Client: The target is an acyl-CoA thioesterase from Haloarculaceae: MFDDTEFRYETELQVRVRDLDHMGHVNNAMYATYMEQARTDYFGDVLNVGLDDLEMAVVSSHIEFKRQVRYGGGLTVQVRVPQLGRTSFPLEYRFLDDGEAAATARTVQVSLDSENDTACPLPDLWRMSIVEHEDLSEEDGTVAES

The starting minibinder is: NPEEADRGDPNVPRPRLVTVAPSFGEAERRLLPDAVEIADRLGARILTFSVEKMLDPQGRIIYVARVRLRLQ

In silico complex, binder last:
């Protein structure tokens, strides 16, 4: 998944000894935590929105585990938004260990109206920031569904 | 023959574990570690983990987790 995809955002994840299984490899259960950290970092760096100010919910997640990662300090994650919907958008993740894909993932998030706990249109600032960062086409950056 | 195609073929999908949780965070925090532990006990590899938001028959929101394993 994503072998030929270009990612513009990359950040480093800290792999800790406590993240390891008894064989000295990263426990695959840790990818849930790594994905949460990666999207928090993306939103902070690309949208300038901190975790406490995010009004969104993740409604789906999918992870493919490709190879084991040994303790060595350097797991990087690439993150992108391939298109934007009216109230939702996907994130795509590629986890790299020494430049080789260790796992790939996709989540879908929905913007929430915290007062009503319902889906609402993406804030204009989020849409504008993501379109600029990802260099999205007009088709990918505008509403594809109502 | 689907049963014959499932025997010994390395590309045949492995059994899936399916479970539900009341929130996305609950699904990931509980179900993914549980799936990893089950895979370890079986000597299996975890291939994929998915969570999807769905509605139950009463219209309540549930999160369905699906795990694919490869037995060794």
């Amino acid at each position: 998944m994503f072998d030929d995809t270009e990612f513009r955002y990359e950040t480093e994840l800290q792999v800790r000894v406590r993240d390891l299984d008894h064989m000295g490899h990263v426990n695959n259960a840790m990818y849930a935590t790594y994905m949460e950290q990666a999207r928090t970092d993306y939103f902070g760096d690309v949208l300038n929105v901190g975790l406490d100010d995010l009004e969104m919910a993740v409604v789906s997640s999918h992870i493919e585990f490709k190879r084991q990662v040994r303790y060595g300090g350097g797991l990087t994650v690439q993150v992108r938004v391939p298109q934007l919907g009216r109230t939702s958008f996907p994130l795509e993740y590629r986890f790299l260990d020494d430049g080789e894909a260790a796992a790939t993932a996709r989540t879908v998030q929905v913007s929430l109206d915290s007062e009503n706990d319902t889906a609402c249109p993406l804030p204009d600032l989020w849409r504008m920031s993501i379109v600029e960062h990802e260099d999205l086409s007009e088709e990918d950056g505008t509403v594809a569904e109502s | 023959n689907p049963e014959e195609a499932d025997r010994g073929d390395p590309n045949v999908p492995r059994p899936r574990l399916v479970t539900v949780a009341p929130s996305f965070g609950e699904a990931e925090r509980r179900l993914l570690p549980d799936a990893v532990e089950i895979a370890d006990r079986l000597g299996a590899r975890i291939l994929t983990f998915s969570v999807e938001k769905m509605l139950d028959p009463q219209g309540r929101i549930i999160y369905v987790a699906r795990v694919r394993l490869r037995l060794q």

Consultant: All the structures and binding changes discussed here are predictions, not measurements.

Client: What does P57D do?

Consultant: Predicted binding is improved, and this design becomes the reference. Neither proline nor aspartate at this binder loop position makes steady contact with the target, so the contacts do not explain the gain.

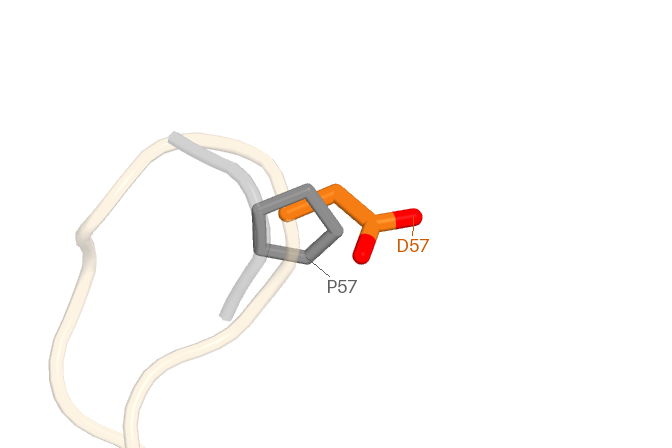
P57D, with the old side chain gray and the new one orange; target residues, blue in other close-ups, are too distant to appear. Here and below, any dashes link polar atoms that lie close in one sampled model; only those that persist from model to model count as bonds in the text.

Client: With Asp57 carried forward, what about F24Y+K53L?

Consultant: It underperforms in silico, so the reference stays. On the binder's second helix, Phe24 rests against target Val58 and Ser61; tyrosine also reaches Ser60 and hydrogen-bonds to Ser61. On the binder's second strand, Leu53 keeps lysine's packing and backbone hydrogen bond with target Val59. Some packing is gained elsewhere, but binder Pro33 leaves target Ala29. Neither mutation can be blamed alone.

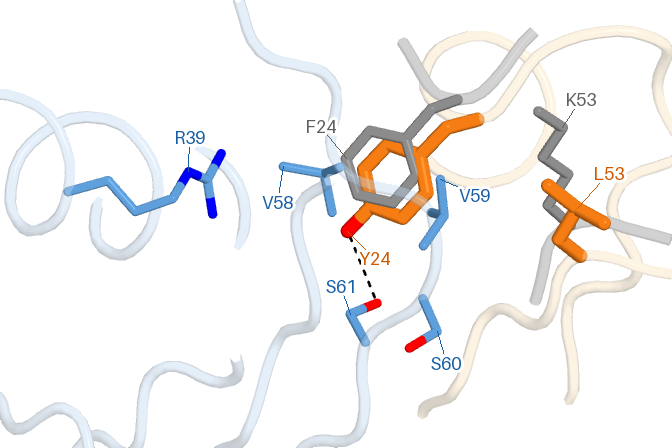
F24Y+K53L beside target Arg39 and Val58 through Ser61.

Client: How does L32K fare?

Consultant: Predicted binding is sharply reduced. In the binder's second helix, lysine keeps leucine's contact with target Ala29 and adds a hydrogen bond to the Asn28 backbone. However, binder Val36 loses both those residues, and binder Phe49 loses target Phe65. A charged group probably suits this patch less well than leucine's hydrocarbon does.

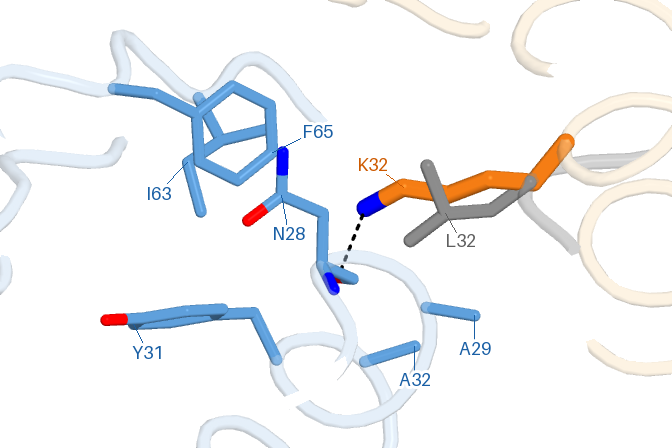
L32K among target Asn28, Ala29, Tyr31 and Ala32.

Client: And E28I+I46M?

Consultant: The pair is predicted to impair binding severely. In the reference, Glu28 on the binder's helix meets target Ala32, and Ile46 on its strand meets target Phe65. The mutant cannot be placed on the target with confidence, so there are no new contacts to interpret.

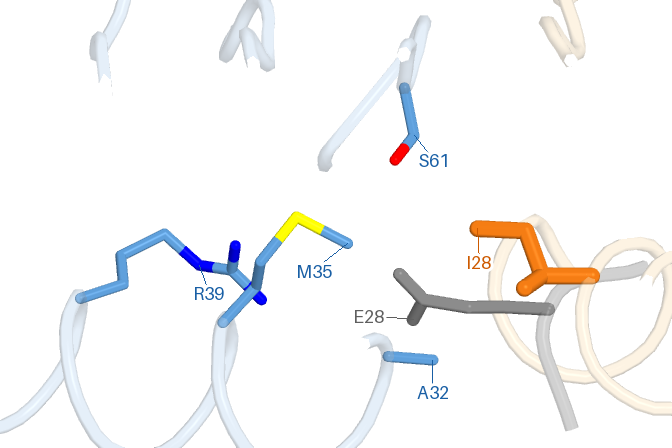
E28I with target Ala32, Met35, Arg39 and Ser61.

Client: What happens with T48M?

Consultant: Predicted binding is reduced. Thr48 on the binder's strand lies against target His62 and Glu64, whereas methionine keeps only His62. Binder Phe49 also shifts its packing from target Phe65 to Ile63. Threonine branches close to the backbone, a shape that favors strands and may fit better here.

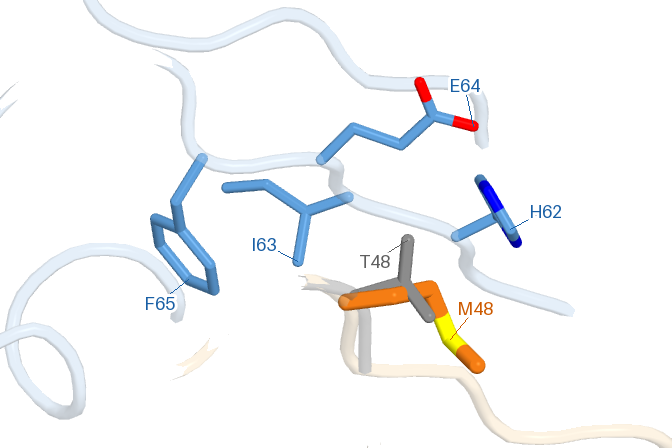
T48M opposite target His62 through Phe65.

Client: What about V12I?

Consultant: Predicted binding is essentially unchanged, and the reference keeps valine. This binder loop position has no lasting target contact with either side chain.

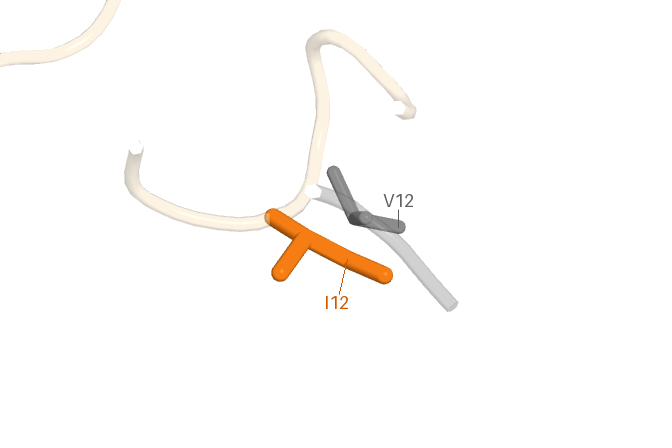
V12I, with the old binder overlaid on the new pose and no target residue in range.

Client: How does E28M+L32I compare?

Consultant: It underperforms by a wide margin in silico. On the binder's helix, Met28 retains contact with target Ala32 and adds Ser61, while Ile32 still meets target Ala29. Yet binder Val36 comes away from target Asn28 and Ala29, as it does with L32K. Leu32 may help seat the helix, though this design cannot separate the two mutations.

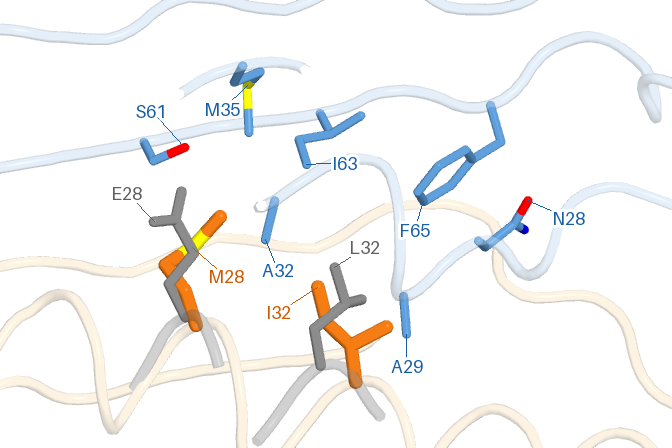
E28M+L32I near target Asn28, Ala29, Ala32 and Ser61.

Client: And L47A?

Consultant: It is predicted to impair binding greatly. This binder strand residue keeps its backbone hydrogen bond to target Phe65, but binder Val36 loses target Ala29 and binder Phe49 loses Phe65. The leucine side chain may therefore act indirectly, supporting the binder's shape.

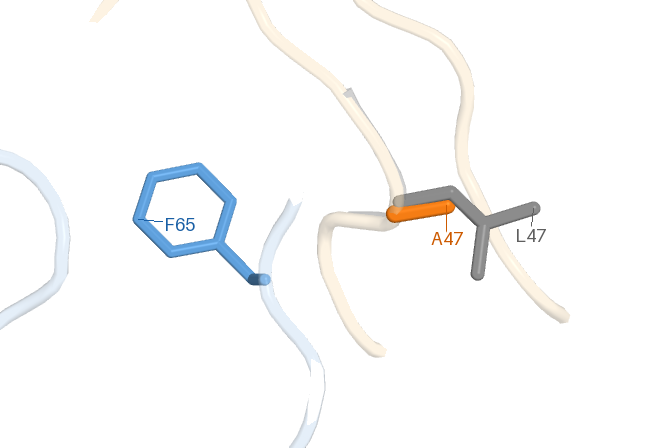
L47A next to target Phe65.

Client: What does D40E do?

Consultant: Predicted binding stays about the same, so it is not carried forward. Asp40 on the binder's helix has no regular target partner. The longer glutamate approaches target Asp21, another negative charge, without evident cost.

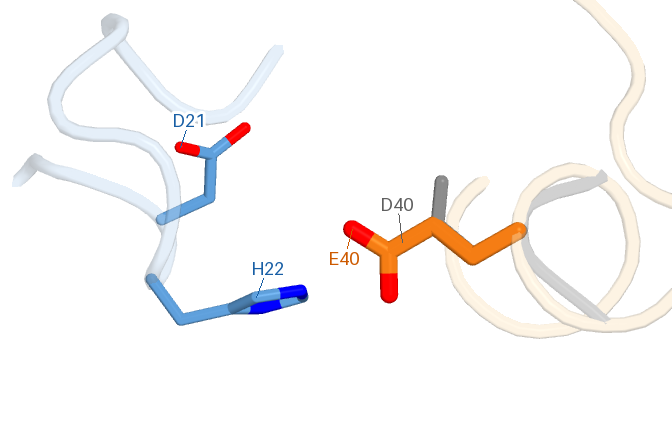
D40E with target Asp21 and His22.

Client: What about L47V?

Consultant: Predicted binding is strongly reduced. The backbone bond to target Phe65 survives, while binder Phe49 trades packing against Phe65 for target Ile63. Valine is hydrophobic and suits strands, so leucine's particular length and shape seem to matter.

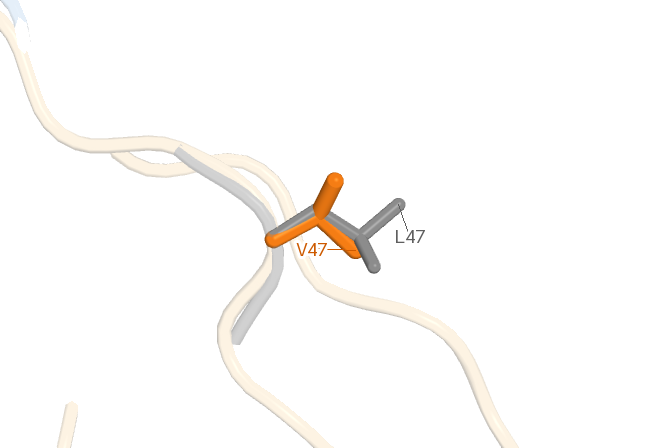
L47V, with no target residue near enough to draw.

Client: How does T48Y fare?

Consultant: It underperforms heavily in silico. Tyrosine touches target His62 and Glu64 just as threonine does, but binder Phe49 moves from target Phe65 to Ile63. Together with T48M, this suggests that larger side chains fit poorly here, even when they reach the same partners.

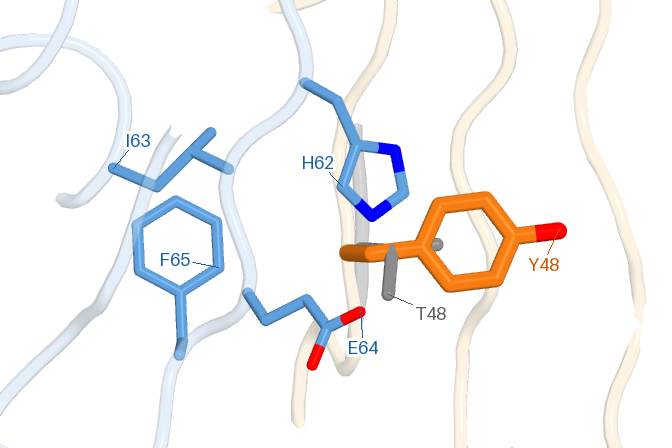
T48Y opposite target His62 through Phe65.

Client: And L47Y+E52S?

Consultant: Predicted binding is much reduced. Binder Tyr47 keeps the backbone bond to target Phe65, and strand position 52 only grazes target Val59 and Ser60 either way. Binder Ile46 gains a backbone hydrogen bond to target Asn28, but binder Glu28, Pro33 and Val36 each lose packing against the target's helix. The other Leu47 replacements make tyrosine a suspect, without isolating it.

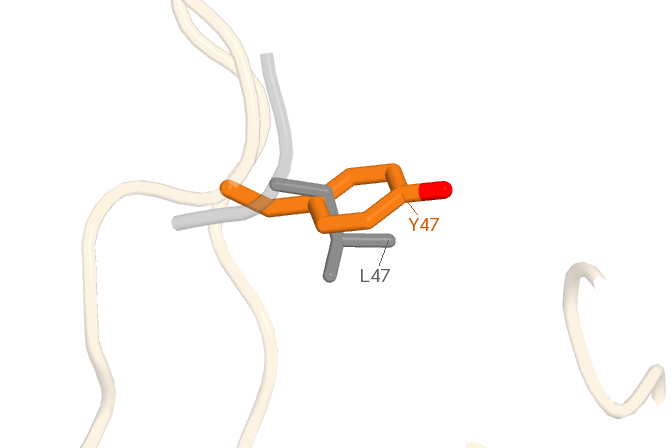
L47Y, with no target residue in range.

Client: What happens with V36I+V51Q?

Consultant: Together they are predicted to impair binding substantially. Binder Val36 sits against target Asn28 and Ala29, whereas isoleucine merely brushes Asn27. On the binder's strand, Gln51 preserves the backbone bond to target Ser61. Binder Glu28 and Pro33 also lose their packing, suggesting a less well seated helix, and either mutation could be responsible.

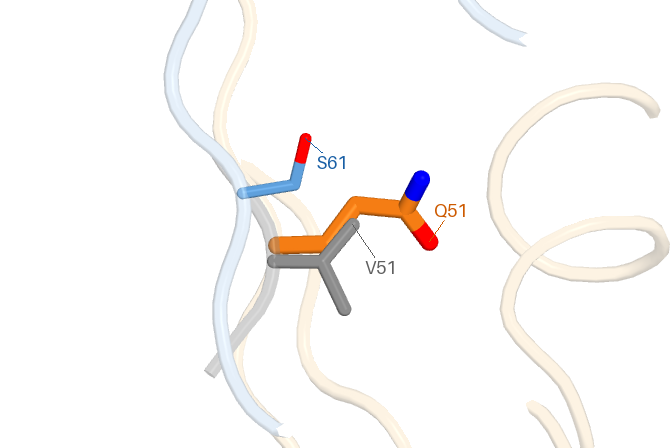
V51Q beside target Ser61.

Client: What about F24Y+V36T?

Consultant: This design greatly underperforms the reference in silico. Binder Tyr24 again adds a hydrogen bond to target Ser61, but Thr36 only skims target Asn27, Asn28 and Ala29. Threonine replaces one of valine's methyl groups with a hydroxyl, which plausibly loosens the packing, although tyrosine may also contribute.

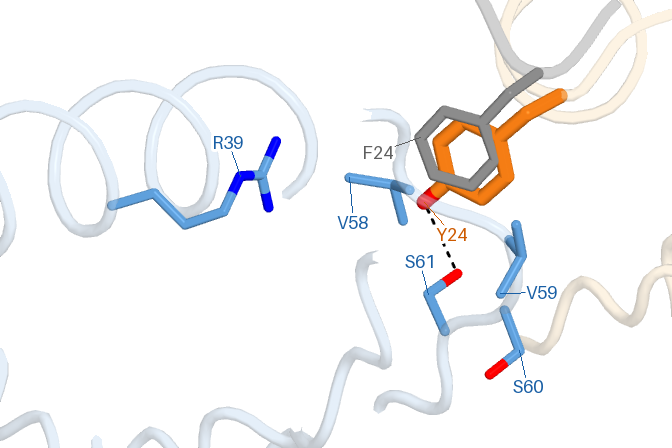
F24Y with target Arg39 and Val58 through Ser61.

Client: How does I46E compare?

Consultant: Predicted binding is sharply reduced. Isoleucine lies against the ring of target Phe65; glutamate instead meets target His62 and the like-charged Glu64. The binder shifts, its Leu32 and Pro33 leave target Ala29, and its Leu47 loses the backbone bond to Phe65. Lost hydrophobic contact and charge repulsion are both likely causes.

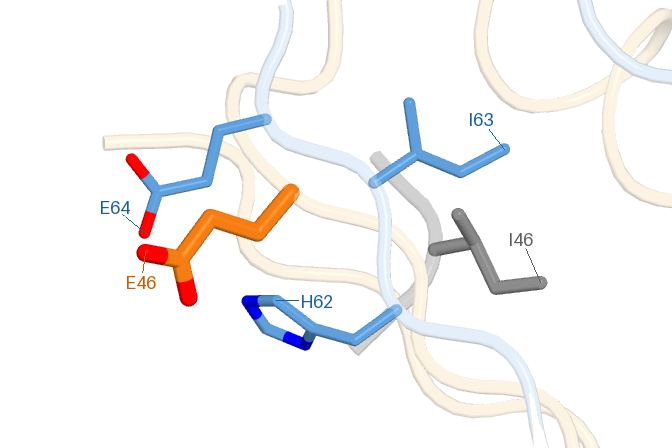
I46E near target His62, Ile63 and Glu64, with the old binder overlaid on the new pose.

Client: And E3D+V51A?

Consultant: It outperforms by a wide margin in silico and becomes the new reference. Position 3, in the binder's first helix, has no steady target contact before or after. Ala51 keeps valine's backbone bond to target Ser61, while binder Phe24 gains target Val59 and Ser60, and binder Leu32 gains target Asn28. A smaller side chain at 51 may let the helix settle closer, but neither mutation appears alone.

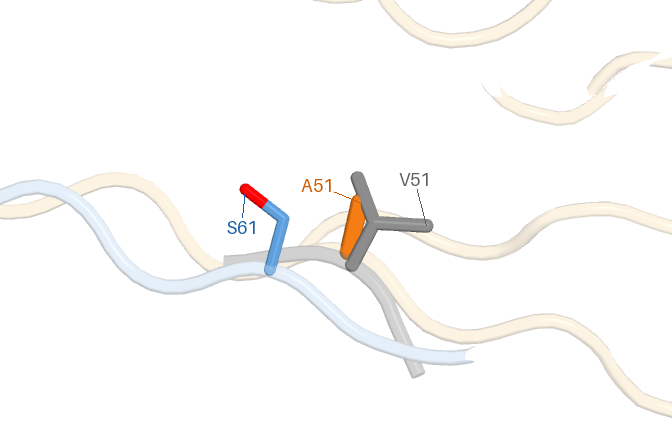
V51A beside target Ser61.

Client: From that reference, what does L47A+A51D do?

Consultant: It is predicted to impair binding severely. The backbone bonds to target Phe65 and Ser61 persist, but the binder's helix suffers: Glu28 loses its hydrogen bond to target Ser61, Arg29 its salt bridge with target Glu36, and Leu32 its contact with target Asn28. L47A is already costly alone, so aspartate's share is uncertain.

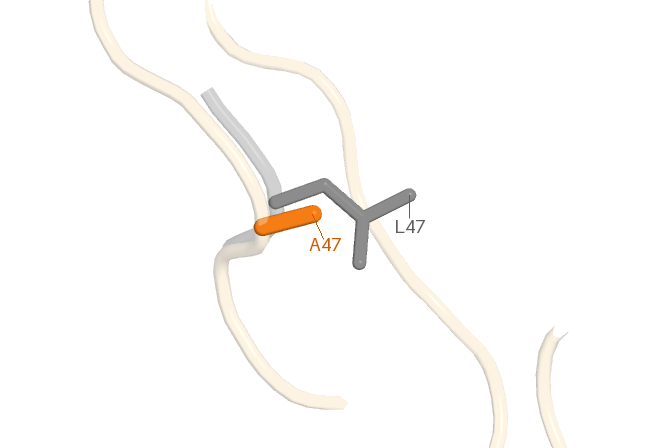
L47A, with no target residue close enough to show.

Client: What about F24Q?

Consultant: Predicted binding is roughly unchanged, and the reference keeps Phe24. Phenylalanine spans target Val58 through Ser61, while glutamine lies against Val58 and Ser60 and hydrogen-bonds to Ser61. That polar bond may offset the lost packing.

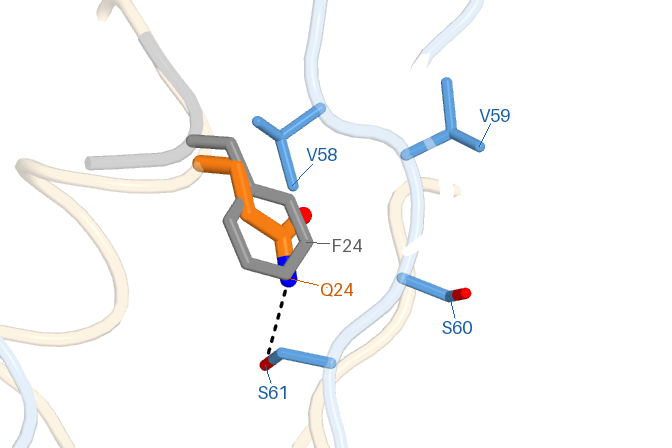
F24Q facing target Val58 through Ser61.

Client: Which design is best overall?

Consultant: The one carrying E3D+V51A+P57D, which has a confidently modelled interface and greatly improved predicted binding over the start: NPDEADRGDPNVPRPRLVTVAPSFGEAERRLLPDAVEIADRLGARILTFSAEKMLDDQGRIIYVARVRLRLQ

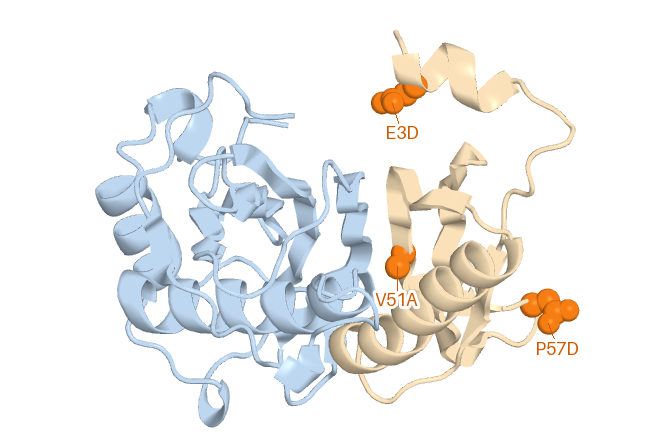
The final complex, with the target pale blue, the binder pale orange and the side chains of E3D+V51A+P57D as orange spheres.

Client: What does this target want from a binder?

Consultant: The predictions favor a strand paired with the target's own, with binder residues 47, 49, 51 and 53 making backbone hydrogen bonds to target Phe65, Ile63, Ser61 and Val59, respectively. Along it, they favor hydrophobic Ile46 against target Phe65, leucine at 47, compact Thr48 against target His62 and Glu64, and probably a small residue at 51. Binder Ser50 adds a hydrogen bond to target His62.

Beside that strand, they favor a helix laying nonpolar Leu32, Pro33 and Val36 around target Ala29, with Glu28 bonding to target Ser61 and Arg29 pairing with target Glu36. Binder position 24 accepts phenylalanine or glutamine. The predictions argue against lysine at 32, glutamate at 46, bulk at 48 and shortening Leu47, and against gaining a hydrogen bond at the expense of the helix's packing.